The binder, an antibody Fv, covered a largely basic surface formed by one face of a helix, the long loop after it, and neighboring strand and loop residues. This surface belonged to a bacterial enzyme of the catechol 2,3-dioxygenase-like lactoylglutathione lyase family.

Target sequence: MKLARVILFTGQIEAMSKFYGDVLGLKKIVTNETGWQEFAAGGARIALHSGPSSPGRKGPKIVFHAKDVAALRETLVARGASFGKVRQGEMFCLCDGKDPDGNPIQLSDR

Starting design: VH: EVQLVQSGAEVKKPGSSVKVSCKASGYTFTGDVMHWVRQAPGQGLEWIGEIDVESGPTWYNQKFKDRATLTVDKSTSTAYMELSSLRSEDTAVYYCARESWGSTPEEDSNIWGQGTLVTVSS VL: DIQMTQSPSSVSASVGDRVTITCKASQGISKFLAWYQQKPGKSPKLLIYAAHYLQSGVPSRFSDSGSGTDFTLTISSLQPEDFATYFCQQDYSTPDTFGGGTKVEIK

Structure prediction before any mutation:
Amino acid sequence: MKLARVILFTGQIEAMSKFYGDVLGLKKIVTNETGWQEFAAGGARIALHSGPSSPGRKGPKIVFHAKDVAALRETLVARGASFGKVRQGEMFCLCDGKDPDGNPIQLSDR
Amino acid sequence: EVQLVQSGAEVKKPGSSVKVSCKASGYTFTGDVMHWVRQAPGQGLEWIGEIDVESGPTWYNQKFKDRATLTVDKSTSTAYMELSSLRSEDTAVYYCARESWGSTPEEDSNIWGQGTLVTVSS
Amino acid sequence: DIQMTQSPSSVSASVGDRVTITCKASQGISKFLAWYQQKPGKSPKLLIYAAHYLQSGVPSRFSDSGSGTDFTLTISSLQPEDFATYFCQQDYSTPDTFGGGTKVEIK
Repeated sequence: MKLARVILFTGQIEAMSKFYGDVLGLKKIVTNETGWQEFAAGGARIALHSGPSSPGRKGPKIVFHAKDVAALRETLVARGASFGKVRQGEMFCLCDGKDPDGNPIQLSDR
Repeated sequence: EVQLVQSGAEVKKPGSSVKVSCKASGYTFTGDVMHWVRQAPGQGLEWIGEIDVESGPTWYNQKFKDRATLTVDKSTSTAYMELSSLRSEDTAVYYCARESWGSTPEEDSNIWGQGTLVTVSS
Repeated sequence: DIQMTQSPSSVSASVGDRVTITCKASQGISKFLAWYQQKPGKSPKLLIYAAHYLQSGVPSRFSDSGSGTDFTLTISSLQPEDFATYFCQQDYSTPDTFGGGTKVEIK
């Protein structure tokens, strides 16, 4: 069994598409469907679907792997993302952020 | 709109513990992170630690890791900081501060409580 | 831990003067520095976050500059309400660390 995609419902698909495409730098996958947009995220996809959004404050949280969390945070903040400081754990580090709808996202080296 | 109201001043003896509360008022307690910072008389600011209000993970300044405990009671919208094994050098004003992250840096917010004086004396 | 060294410890200036406060980090922190104002008997107030973002309601006479290790806060024309202590804080990684503060005294 293989994860194909995570679907985010959004009332602002243009802003969300700009965030995942231009700000995060995920490759946009061209479709011919209104109200639908996909982005490559390694072996799976993040998809945006027009509709009401209801972001979870506890989760689900989408985590992007980064070898250098601090460097990636710097790059993404320079592109307009909001990510908090790097939190150092014993075995890994991370930083937390949000997309335009308030869905939680994270950068982590684990 | 959101306000953080801290518990009142306390006088404590060396070796005891103190628990300072920080209540969000104006609506249901929400936020990304609650910080705790102290300021000794005439001195600068010292970070104690932080807690993710929604999920519970804590991060401590190593100086306080064995003595400080941060908790949240979501049902009362109240954060707590407990400091044990008090010494005279722990005399300070203790602040809570709520940090919320927006989707862009312009939307980030930072709100502080009024401070709680803790005096440790024999 | 990232040490934040702030200077000067105090400054006396007249209304209308330009005041510059410096903050140095013990390692590179990119642009992840915040500036706070604290008036006597009050809690700190965030002025500028991430070296870009003047907080809502903060006058435009407050600005900052810097990247890496060396940062400045500038008050372009000092006003009577700017009498306060100013702190920098790095927001690069845990633990949070603050500069020692700069007390701005009028006259």

Binder residues carry the prefix H: (heavy chain) or L: (light chain), target residues carry none, and numbering is sequential along each chain. All structures and binding effects were computed, and only experiments could confirm them.

In the starting design, the light chain met the helix at A70, R73, E74 and V77 and followed the loop from K85 to Q88. Acidic binder residues formed salt bridges with R73, K85, R87 and K98, while CDR-H3 lay against S82, K98 and P100. Each variant was built on and compared with the current lead, initially this design.

## Variant 1

H:E50Q and H:E54Q neutralized two CDR-H2 glutamates. H:E50 had formed salt bridges with K85 and R87, and H:E54 had rested against R57. The variant came out far behind in the prediction. No reliable pose emerged, plausibly because glutamine cannot balance these positive charges, although neither mutation was tested alone.

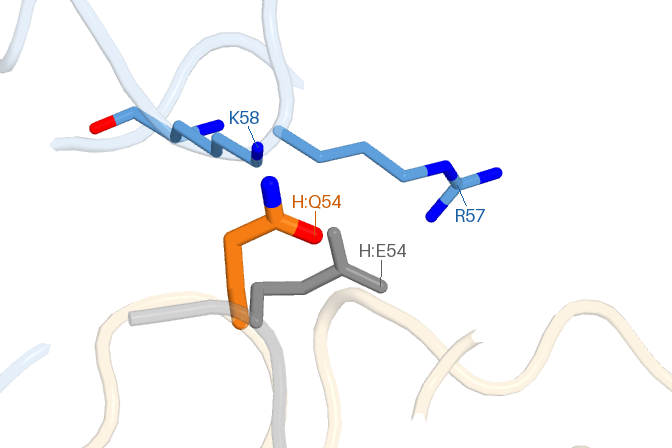
H:E54Q overlaid on the starting pose near R57 and K58, with the old side chain gray, the new one orange and target residues blue. Each close-up shows one of several predicted models, with close polar atoms joined by dashes; a bond that most other predictions lack is treated as absent in the text.

## Variant 2

H:W101F shrank a CDR-H3 aromatic residue that had made a backbone hydrogen bond with K98. It outperformed the starting design in silico and became the current lead. The phenylalanine kept that bond and packed against G84, while H:S103 gained a backbone-to-backbone hydrogen bond with S82 and contact with D99. The smaller ring probably let the loop sit closer to the target.

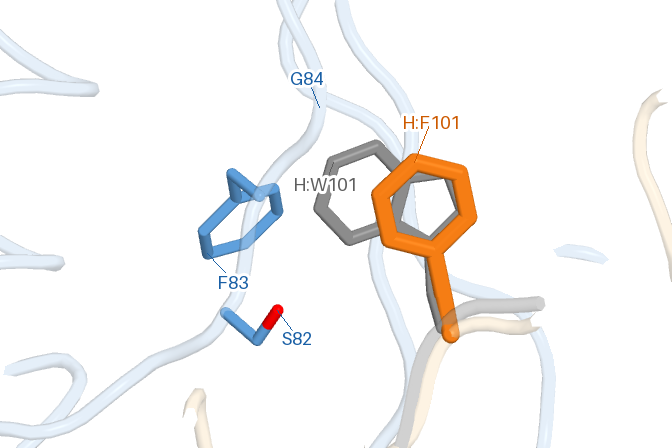
H:W101F beside S82, F83 and G84.

## Variant 3

L:S30R replaced a CDR-L1 serine that had touched and hydrogen-bonded to E74 on the helix. The prediction placed it far behind the current lead. The complex could not be modelled with confidence. Although arginine complements glutamate in charge, it may have been too long for a site where serine already reached its partner.

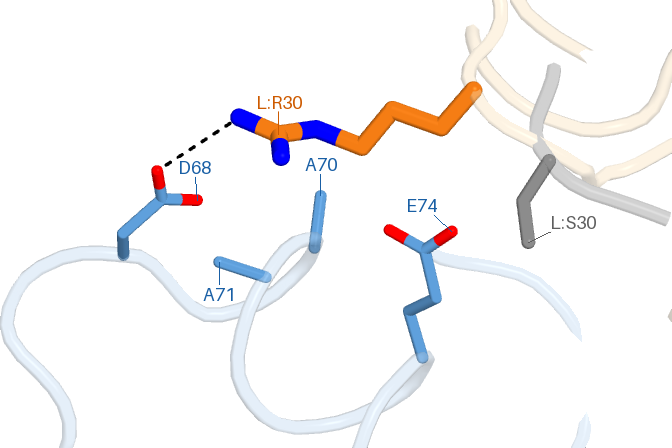
L:S30R near A70, A71 and E74.

## Variant 4

H:V33K, at a CDR-H1 position that had only grazed R87, was combined with L:S30R, at the serine bonded to E74. The pair heavily underperformed in silico, and its placement was uncertain. L:S30R could account for this alone, though a lysine near R87 may have added repulsion.

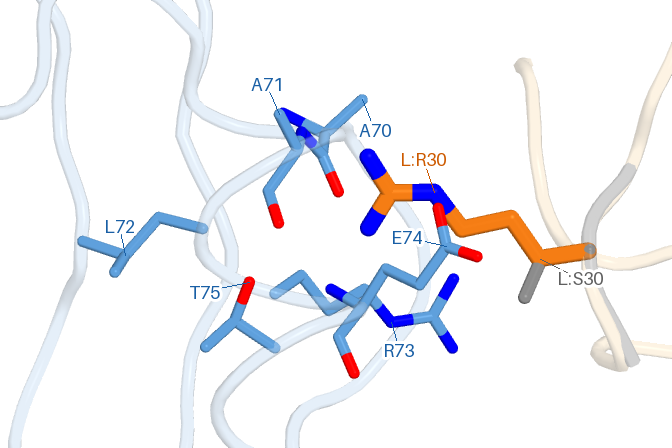
L:S30R overlaid on the lead's pose beside A70 through T75.

## Variant 5

H:E54Y altered the glutamate against R57, and H:F101Q replaced the residue contacting G84 and K98. Together they came out far behind in the prediction, with no dependable pose. Losing the negative charge near R57, the ring against G84, or both could have been responsible.

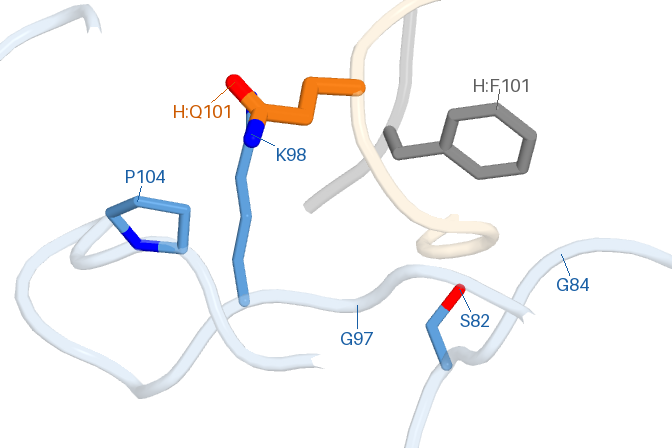
H:F101Q overlaid on the lead's pose near S82, G84 and K98.

## Variant 6

In CDR-H2, H:G56D changed a glycine with no consistent target contact, and H:W59N changed the tryptophan lying against R87. This variant underperformed the current lead by a wide margin in silico. No clear binding mode was found. A broad indole ring suits the flat guanidinium group of arginine, so its removal was a likely cause, though the glycine may also have mattered for loop shape.

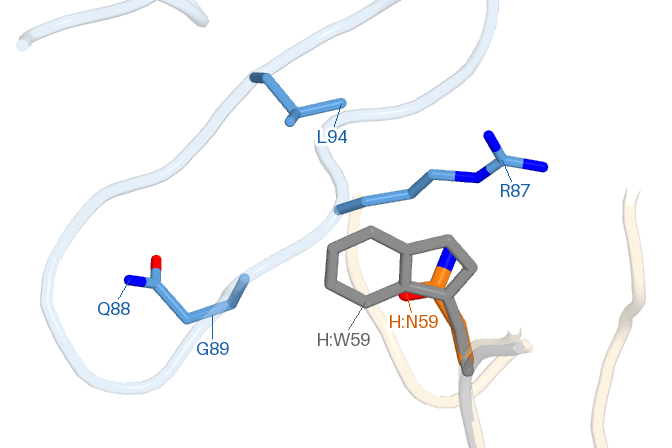
H:W59N overlaid on the lead's pose near R87 and L94.

## Variant 7

H:W59N was paired with L:T94E in CDR-L3. Both original residues had touched R87, and the threonine had also contacted K85 and hydrogen-bonded to the backbone of V86 and Q88. In the prediction, the pair fell far behind and lacked a trustworthy pose. An extra negative charge near K85 and R87 apparently could not replace the close fit of the original side chains.

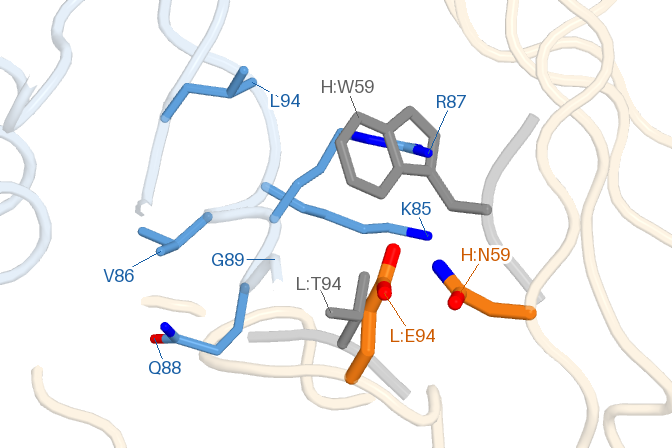
L:T94E and H:W59N beside K85 through G89.

## Variant 8

H:W59D put an acid in place of the ring against R87, while H:T104Y enlarged a CDR-H3 residue that had brushed G80 and S82. The result was a large underperformance in silico. Without a reliable pose the cause remained open, but charge again seemed a poor substitute for aromatic packing.

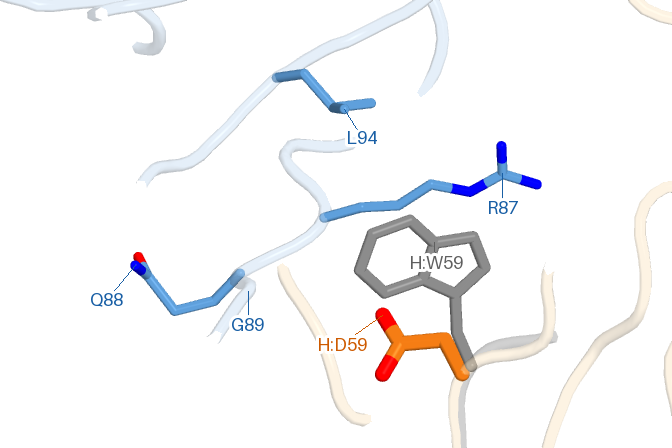
H:W59D overlaid on the lead's pose near R87 and L94.

## Variant 9

H:S103I replaced the serine that had paired its backbone with S82 and touched D99 and P100. It came out behind the current lead in the prediction. The isoleucine made no lasting contact, and H:D108 lost its hydrogen bond to S82, although H:F101 gained packing against K98. A branched, nonpolar side chain probably shifted this part of CDR-H3 off the surface.

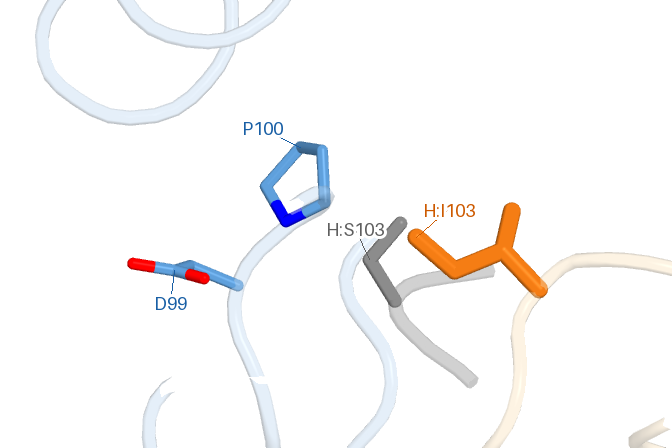
H:S103I near D99 and P100, with the lead overlaid on the variant's pose.

## Variant 10

H:W59N alone exchanged the tryptophan against R87 for a small amide. It underperformed severely in silico, leaving no confidently placed complex. This isolated the tryptophan's importance and suggested that its loss was enough to explain variants 6 and 7.

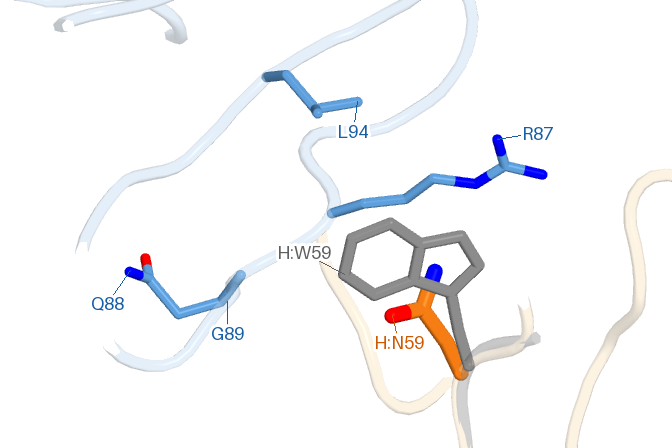
H:W59N overlaid on the lead's pose beside R87, Q88, G89 and L94.

## Variant 11

H:T30W enlarged a CDR-H1 residue in marginal contact with R57, and L:S93V changed a CDR-L3 serine lying against V86. The pair came out ahead in the prediction, and both mutations were carried forward. The tryptophan found no regular partner, whereas the valine stayed against V86. Better nonpolar packing there was plausible, but the contacts did not establish which mutation helped.

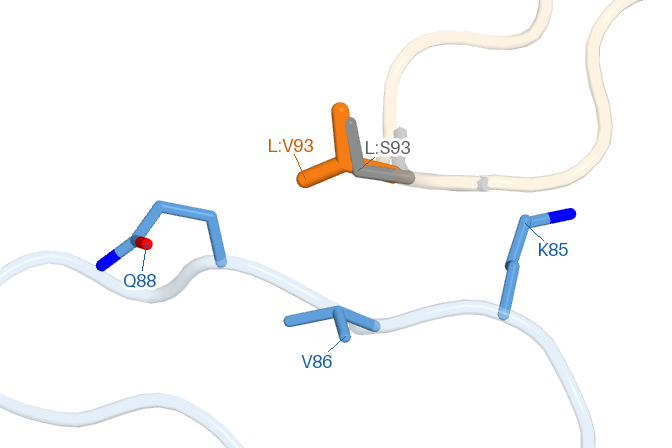
L:S93V near K85, V86 and Q88.

## Variant 12

H:W59N and L:T94E were applied to the new lead. Here the tryptophan had touched both R87 and L94, and the threonine had engaged K85 through Q88. The combination again finished far behind in the prediction, with no credible pose. The mutations from variant 11 evidently did not offset the disruption around R87.

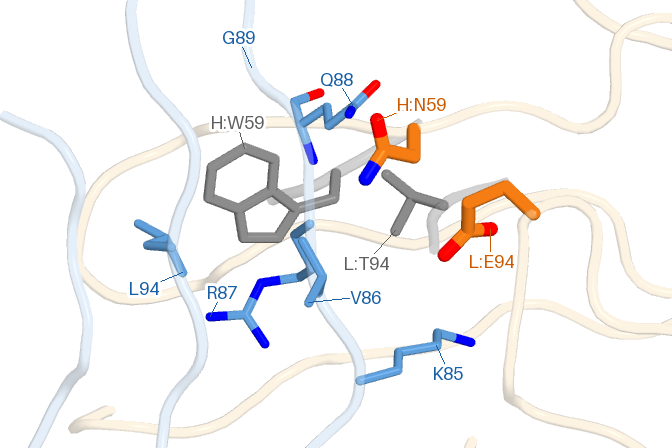
L:T94E and H:W59N near K85, R87 and L94.

## Variant 13

H:H35D replaced a CDR-H1 histidine that had scarcely reached K85, and H:W59T replaced the tryptophan against R87 and L94. In silico, the variant greatly underperformed the current lead. H:D35 and H:E99 both gained salt bridges with K85, but the threonine only skimmed R87. CDR-H3 gained a backbone hydrogen bond from H:G102 to S82, while losing those of H:F101 and H:S103 and the contact with D99. The added charge pairs seemingly could not make up for these losses.

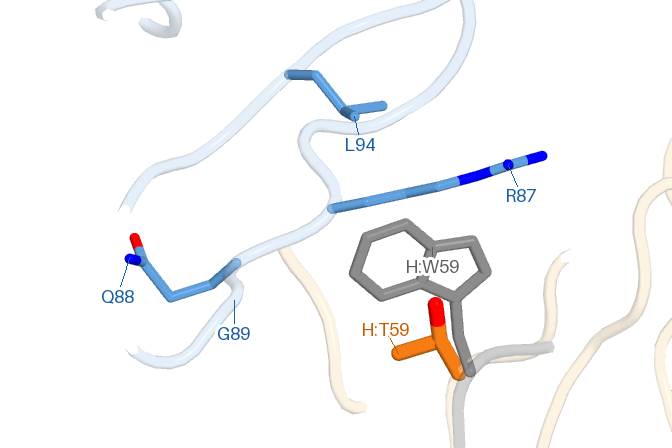
H:W59T near R87, Q88, G89 and L94.

## Variant 14

H:D108E lengthened a CDR-H3 aspartate that had hydrogen-bonded to S82. It came out about level in the prediction and was not retained. The glutamate had no persistent target contact, suggesting that the original hydrogen bond contributed little.

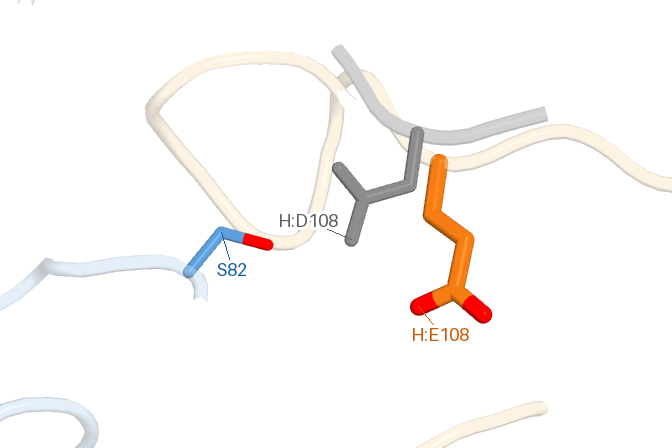
H:D108E near S82.

## Variant 15

H:F101T replaced the residue contacting G84 and K98, and H:S103W replaced the one contacting S82, D99 and P100. The prediction put this variant far behind. The threonine now touched D96 and G97, and the tryptophan lay against S82 with a backbone hydrogen bond. The lead's H:D52 salt bridge to R87 and H:D108 hydrogen bond to S82 disappeared. Moving the aromatic bulk along CDR-H3 probably unsettled the wider heavy-chain fit.

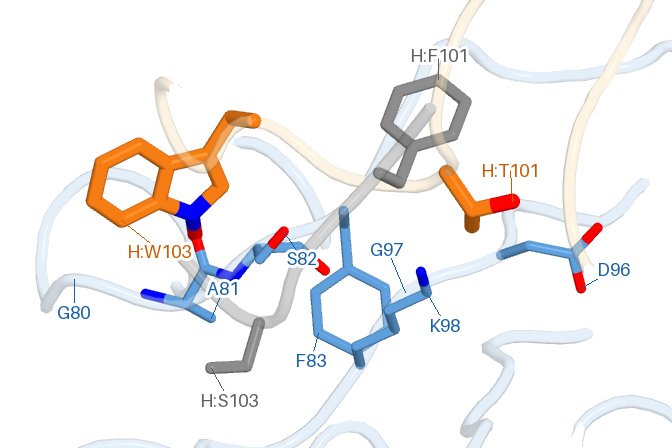
H:F101T and H:S103W near S82, D96, G97 and K98, with the lead overlaid on the variant's pose.

## Variant 16

H:D108V changed the aspartate bonded to S82, and L:V93R changed the valine against V86. The variant outperformed the current lead in silico and replaced it. H:V108 hardly touched S82, while L:R93 kept the V86 contact and added a hydrogen bond to Q88. Arginine's aliphatic stem and polar tip may have suited this site, although neither mutation was isolated.

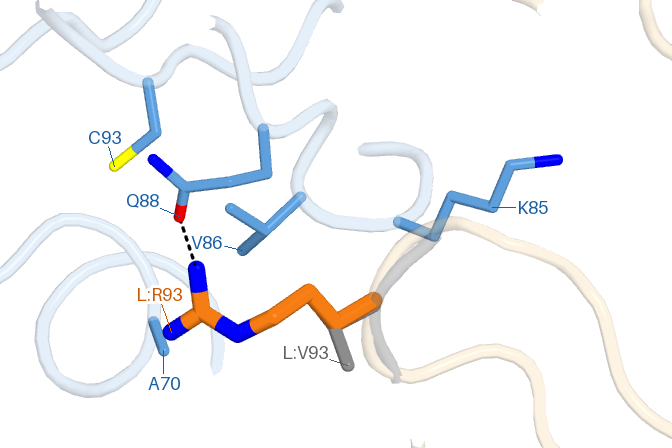
L:V93R near K85, V86 and Q88.

## Final design and target preferences

Variant 16 was the best design overall and came out far ahead of the start in the prediction. It had a confidently modelled interface and differed from the start by H:T30W, H:W101F, H:D108V and L:S93R.

Final sequence: VH: EVQLVQSGAEVKKPGSSVKVSCKASGYTFWGDVMHWVRQAPGQGLEWIGEIDVESGPTWYNQKFKDRATLTVDKSTSTAYMELSSLRSEDTAVYYCARESFGSTPEEVSNIWGQGTLVTVSS VL: DIQMTQSPSSVSASVGDRVTITCKASQGISKFLAWYQQKPGKSPKLLIYAAHYLQSGVPSRFSDSGSGTDFTLTISSLQPEDFATYFCQQDYRTPDTFGGGTKVEIK

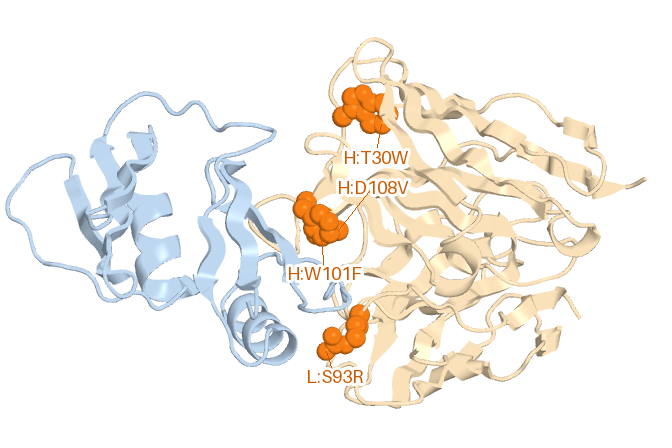
The whole final complex, with the target pale blue, the binder pale orange and side chains that differ from the start as orange spheres.

The predictions favored acidic side chains facing the target's basic residues: H:E50, H:D52 and L:D96 around K85 and R87, H:E54 at R57, H:D32 at K98 and L:D91 at R73. Of these, only H:E50 and H:E54 were mutated, and never singly. Close packing accompanied the charges, with H:W59 against R87 and L94, L:F32 on the helix, and L:Y92 and L:T94 along the V86 backbone. Among the residues tried, the predictions preferred phenylalanine at H:101 and a small serine at H:103 and L:30. L:93 accommodated valine or arginine against V86, and the hydrogen bond from H:108 appeared dispensable.

The predictions disfavored every variant that removed H:W59 or the aromatic ring at H:101, or that added bulk at H:103 or L:30. They favored keeping these close-fitting residues over exchanging them for a seemingly complementary charge.